# Fitting a minibinder to a DUF2170 protein

A phenylalanine, flanked by a leucine and a proline where a helix gives way to a loop, marks this site on the target, a DUF2170 domain-containing protein from Alteromonadaceae.

Target sequence: MDWDLEKLESLFTDMDDLVVTREKECLLIANQDGLDAWLAISGEQIIVESLLFESSQVKDKAALDHDILSTHMLFPLTTVAISNINGEEYYTAFGALSAQSKAESIQIEVTTLFQNVAAFLDAYETHLK

Starting binder, 70 residues: MTDEMIDKLAEHYRRVLEEMPDIYDVFIDQFLRALLFFAESPKGRENLRRIRESNITPAAREAIEAVLRQ

This is the structural model for those sequences.
Amino acid sequence: MDWDLEKLESLFTDMDDLVVTREKECLLIANQDGLDAWLAISGEQIIVESLLFESSQVKDKAALDHDILSTHMLFPLTTVAISNINGEEYYTAFGALSAQSKAESIQIEVTTLFQNVAAFLDAYETHLK
Amino acid sequence: MTDEMIDKLAEHYRRVLEEMPDIYDVFIDQFLRALLFFAESPKGRENLRRIRESNITPAAREAIEAVLRQ
């Protein structure tokens, strides 16, 4: 299947528990719990990413980074990354799929990412100011 | 890593095993890695014993028992 943002928007619009909005070259996807994620096609990948917290909220980055690197693989389909967005550094939940993925796989990726976002926020809370 | 963080990770794992047991069947290698991760510390092993007693599948319980015997 050749995915584009229009087809992906339709895919997520068909899901009752999500709200999707087109934003230039990406989709903004929001769930019923108030979490959101952006999704984009980047070459051979479909990427989904959700903001966790700003680096400025972290007590000791070195300690958190080591804990993340040693525990992120406990969460299926999603990892944690650091991204610069509008000049601010964020920790993010990050997932990627092949652009050749079936619709069901893309849906599972997004729903699993939202579950992992909640889990990451809870697990790493002790590192926040 | 603090004991509090280990507790939080274990509680997340317990909820997934109880509420969405099929997701970890798809990713069995990550499931086994999670059990081994928790088994590396006394706090993690304490949490495995607690999870063993929760409402999880017999297969998950058996896997936890096998790791605890090591």

That phenylalanine is target F75, part of a hydrophobic stretch from M73 to L77. A nearby target helix carries polar N116 and acidic D122 and E125. All structures and mutation effects here are computed predictions, not measurements. Each variant mutates the incumbent, the best binder so far.

## Variant 1

Would T2S with F27D count as affinity-maturing?

Result: Yes, predicted affinity rises greatly, and both mutations carry forward. Binder loop residue 27 gives up target P76 and L77, and neither new side chain holds a contact. However, binder K8 and H12 gain hydrogen bonds to the target backbone at D122 and L74, respectively. The binder may seat better, though neither mutation can be credited alone.

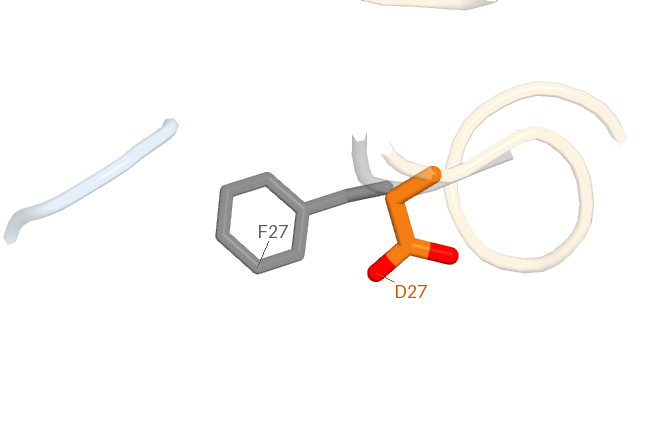
F27D, with the old binder overlaid on the new pose, shows the old side chain gray and the new orange, with no target residue (otherwise blue) near enough to draw. Each close-up shows one of several predicted models, with close polar atoms joined by dashes; a bond that most other predictions lack is treated as absent in the text.

## Variant 2

Does the H12R, A34F variant bind more tightly than the incumbent?

Result: No, it is predicted to bind far less tightly, and cannot be placed reliably. Binder H12, in helix 1, lay against target F75 and A119, while binder A34, in helix 2, grazed target M73 and L74. Larger side chains may not fit.

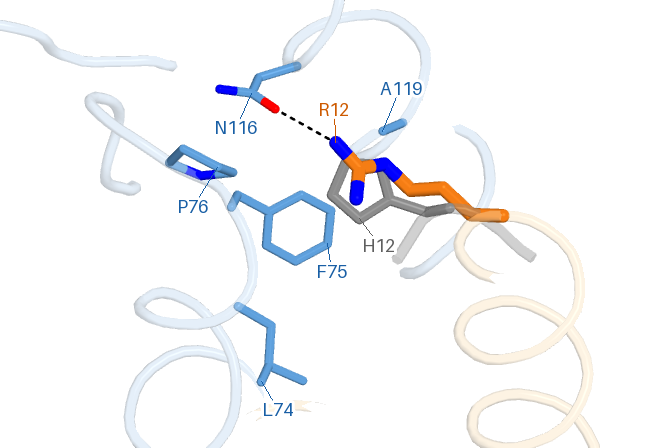
H12R is shown with target L74, F75, P76, N116 and A119.

## Variant 3

Is the K8A, A34R version a better binder than the incumbent?

Result: No, it is predicted to be far poorer, with no dependable binding mode. Alanine cannot keep the salt bridge from binder K8 to target E125, and arginine may suit the greasy target M73 and L74 poorly.

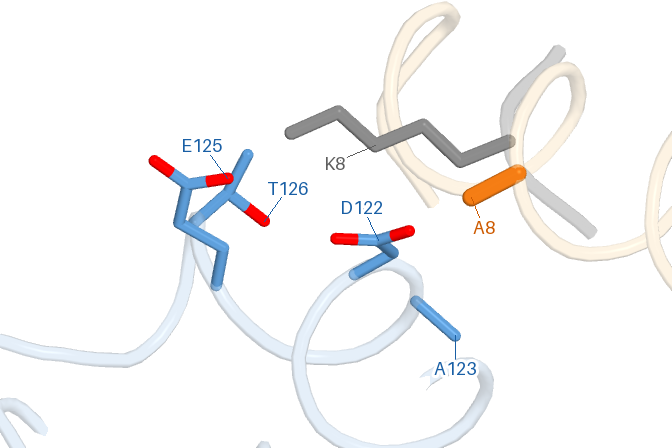
K8A is shown with target D122, A123, E125 and T126.

## Variant 4

Were the binder to carry L36G and E40Q, how would it fare?

Result: Likely worse than the incumbent. Neither position steadily touches the target, before or after, yet binder K8 loses its hydrogen bond to the target D122 backbone. Glycine may loosen helix 2, but the contacts offer no direct explanation.

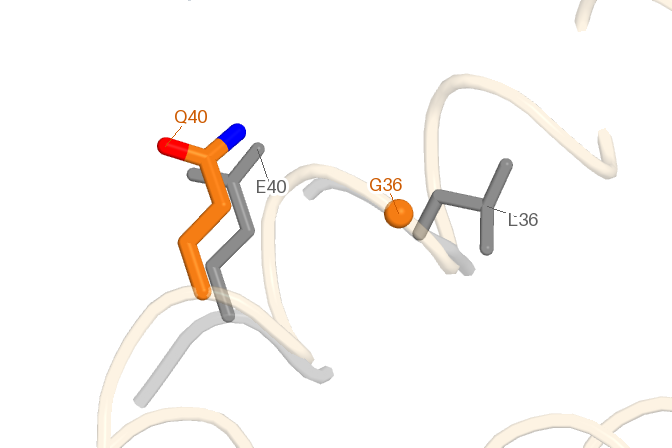
L36G and E40Q appear with no target residue close enough to draw.

## Variant 5

Would Y13F with V26S compromise the binder's hold?

Result: Unlikely; the hold is predicted to tighten, and this variant becomes the incumbent. Without its hydroxyl, binder residue 13 only brushes target L74, while loop position 26 stays out of contact. Binder H12 gains a hydrogen bond to target N116, and binder M20 shifts from target P76 to T112. The benefit may therefore be indirect.

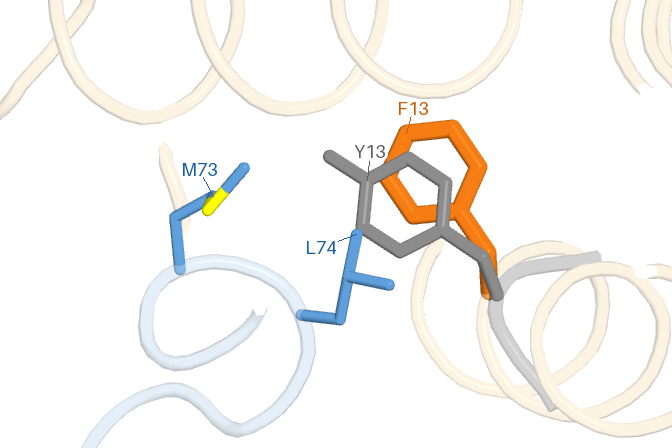
Y13F is shown with target M73 and L74.

## Variant 6

Consider L9Y with R33P. Does the pair raise, lower or preserve binding?

Result: It sharply lowers predicted binding, leaving the placement uncertain. Binder L9 nestled among target L74, F75 and A123, where tyrosine may be too large. Proline replaces a contact with target M73 and could kink helix 2.

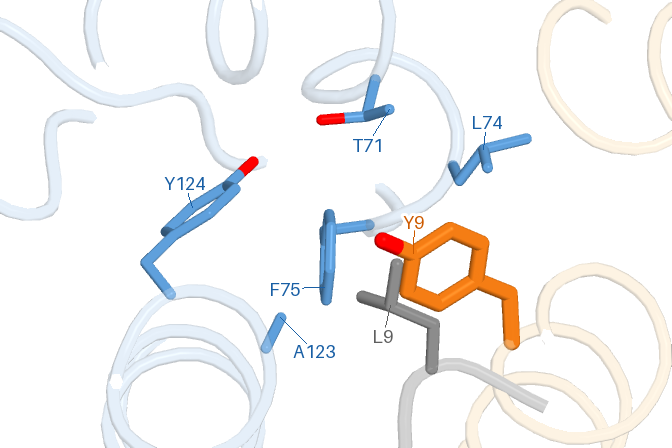
L9Y is shown with target T71, L74, F75, A123 and Y124.

## Variant 7

Would H12K with F37L mature affinity?

Result: No, predicted affinity erodes severely, and no convincing complex emerges. Lysine probably cannot reproduce the hydrogen bonds from binder H12 to target L74 and N116. Leucine offers less surface than binder F37 spread over target T71, M73 and L74.

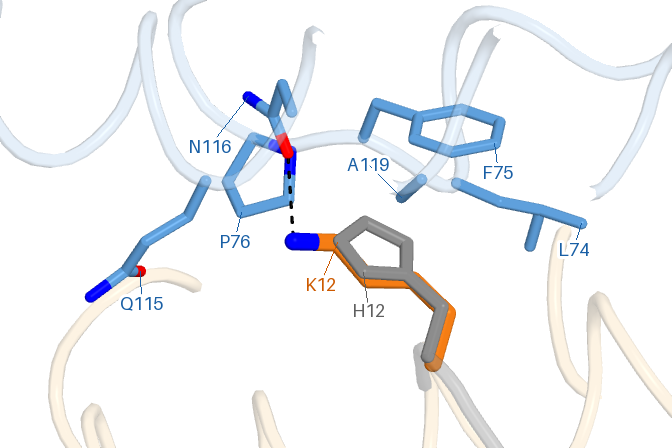
H12K is shown with target L74, F75, N116 and A119.

## Variant 8

Does the M5W, Y24W variant bind more tightly than the incumbent?

Result: No, far less tightly, by prediction. Binder W5 keeps target D67 and Y124 and adds T71 and A123, but loses H127. Binder residue 24 trades a hydrogen bond to the target M73 backbone for contact with target P76. The new contacts apparently do not repay what is lost.

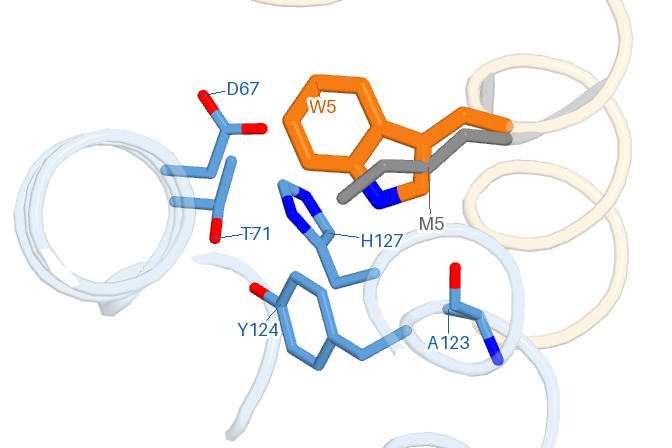
M5W is shown with target D67, T71, A123, Y124 and H127.

## Variant 9

Is the M5R, R33Y version a better binder than the incumbent?

Result: No, it is modelled as far poorer, without a trustworthy pose. Arginine brings charge where binder M5 lay against target D67, Y124 and H127, and the nearby aspartate may not compensate. Replacing binder R33 beside target M73 could also contribute.

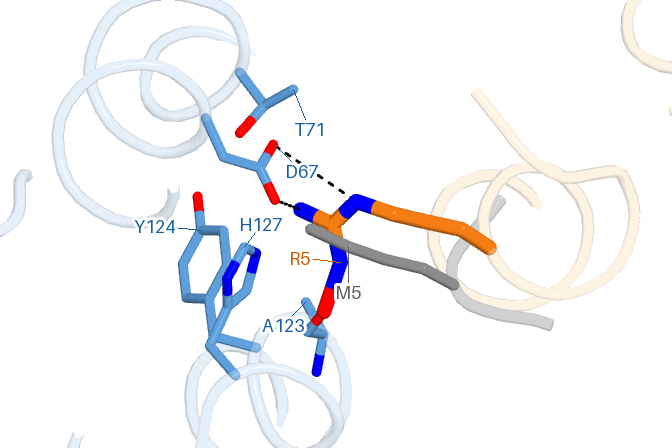
M5R is shown with target D67, T71, A123, Y124 and H127.

## Variant 10

How would a binder carrying M20V and F38I fare?

Result: Likely worse than the incumbent. Binder M20 rested on target T112, whereas the shorter valine only skims target T112 and Q115. Binder position 38 still meets target L74, though branched isoleucine may suit helix 2 less well.

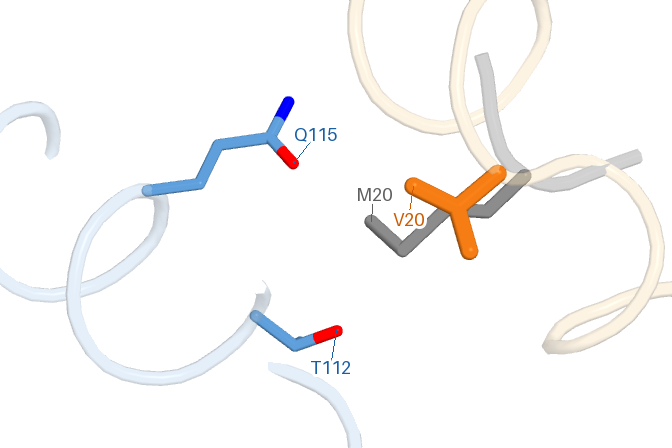
M20V is shown with target T112 and Q115.

## Variant 11

Would H12F with F38S compromise the hold?

Result: Yes, the predicted hold weakens greatly, and the docking is unresolved. Phenylalanine keeps a ring at binder position 12 but lacks histidine's hydrogen-bonding nitrogens. Serine removes the hydrophobic ring that met target L74.

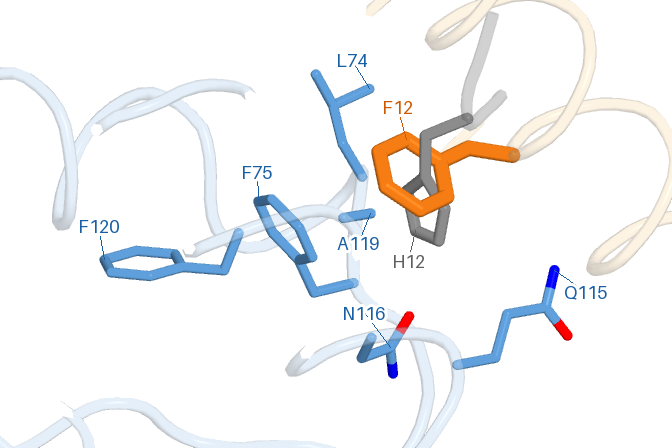
H12F, overlaid on the earlier design's pose, is shown with target L74, F75, N116 and A119.

## Variant 12

Consider K8A with A34G. Is binding raised, lowered or preserved?

Result: Predicted binding falls steeply. Binder A8 still touches target D122 and A123, but the backbone hydrogen bond and the salt bridges to target D122 and E125 vanish. Both K8A variants fare badly, suggesting that the charge matters, although both also mutate binder A34.

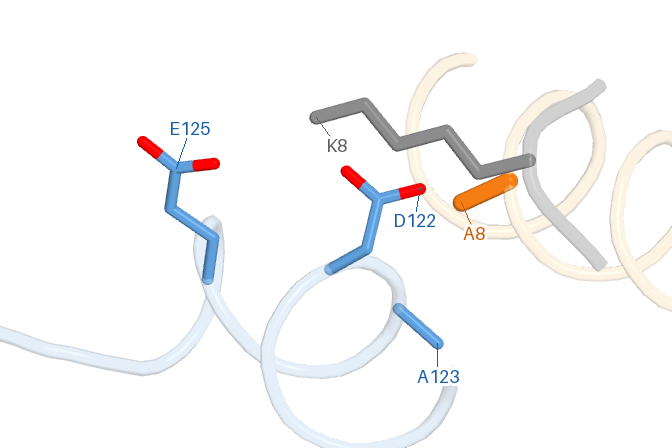
K8A is shown with target D122, A123 and E125.

## Variant 13

Would M20Q with I23L count as affinity-maturing?

Result: No, predicted affinity erodes. Binder L23 keeps isoleucine's contacts with target P76 and L77, and binder Q20 hydrogen-bonds to target T112. That bond may not repay the cost of shedding water and losing methionine's packing.

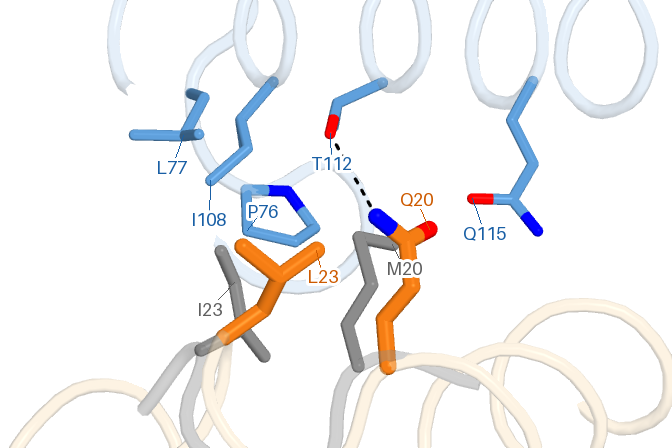
I23L and M20Q are shown with target P76, L77 and T112.

## Variant 14

Does the L9F, Q30V variant bind more tightly than the incumbent?

Result: No, it is expected to bind far less tightly, and finds no reliable position. As with tyrosine, a ring at binder position 9 may crowd target L74, F75 and A123. Valine could also disturb helix 2 where binder Q30 met target M73.

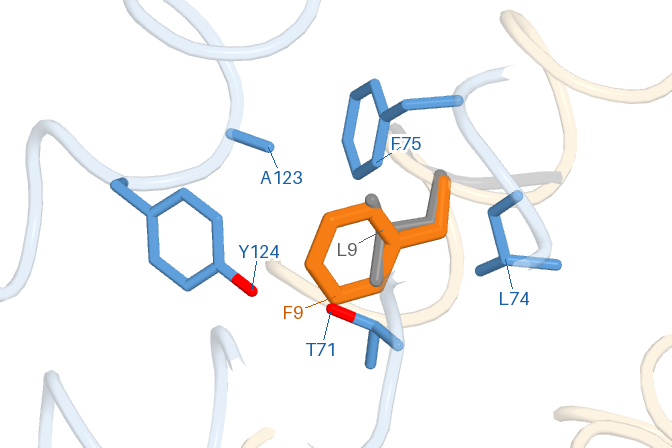
L9F is shown with target T71, L74, F75, A123 and Y124.

## Variant 15

Is the E19T, F37I version a better binder than the incumbent?

Result: No, it is predicted to be far poorer. Binder I37 keeps target M73 but loses T71 and L74, suggesting that the ring's breadth matters. Binder position 19 also loses its faint contact with target Q115.

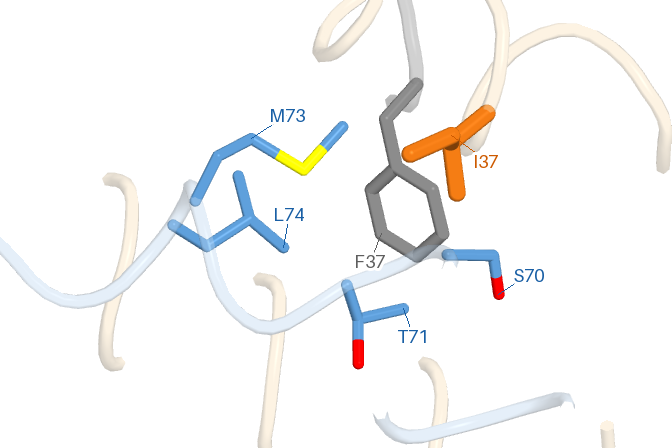
F37I is shown with target S70, T71, M73 and L74.

## Variant 16

Were the binder to carry V16N and M20H, how would it fare?

Result: Likely far worse than the incumbent. Binder residue 16 now brushes target F75 instead of P76, and binder residue 20 leaves target T112 to hydrogen-bond with Q115. Binder H12 loses its bonds to target L74 and N116, which may outweigh that gain.

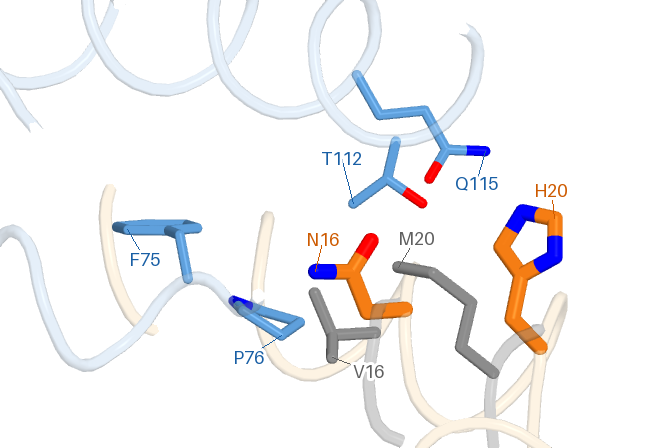
M20H and V16N are shown with target F75, P76, T112 and Q115.

## Variant 17

Would H12R with F37E compromise the hold?

Result: Yes, severely in the prediction, which yields no credible arrangement. Arginine may overfill the space binder H12 occupied beside target F75, while glutamate puts charge where a ring covered hydrophobic target M73 and L74.

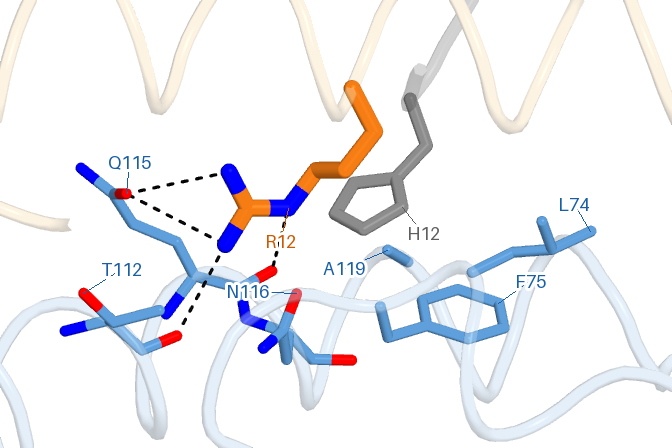
H12R is shown with target L74, F75, N116 and A119.

## What this target wants

The best design is variant 5, carrying T2S, Y13F, V26S and F27D, and it is predicted to bind far better than the start.

Final sequence: MSDEMIDKLAEHFRRVLEEMPDIYDSDIDQFLRALLFFAESPKGRENLRRIRESNITPAAREAIEAVLRQ

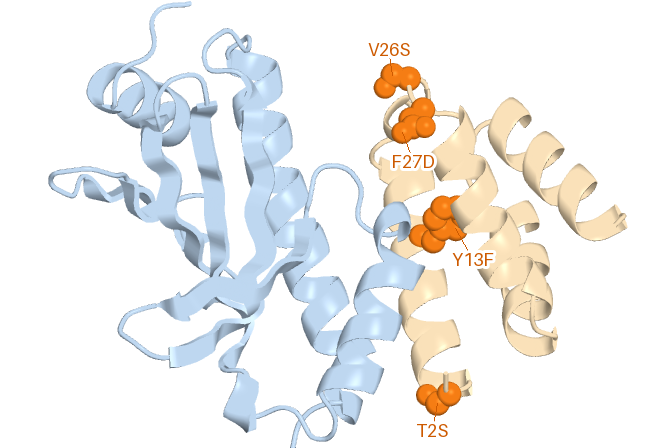
The final complex shows the target pale blue, the binder pale orange and the side chains changed from the start as orange spheres.

On binder helix 1, the predictions favor flexible, hydrophobic M5 against target Y124, positive K8 beside target D122 and E125, and aliphatic L9 against target L74 and F75. Binder H12 supplies both a compact ring for target F75 and hydrogen bonds to target N116 and the L74 backbone.

In the binder loop, they favor methionine at 20 for target T112, a hydrophobic residue at 23 for target P76 and L77, and Y24 bonding to the target M73 backbone. On helix 2, aromatic F37 and F38 cover target L74.

The predictions disfavor replacing binder H12, enlarging positions 5, 9 or 34, neutralizing K8, shrinking F37, and putting glycine or proline in helix 2. Because mutations come in pairs, these individual preferences remain inferences. The predicted gains come from changes around the edge of the interface that leave its central side chains intact.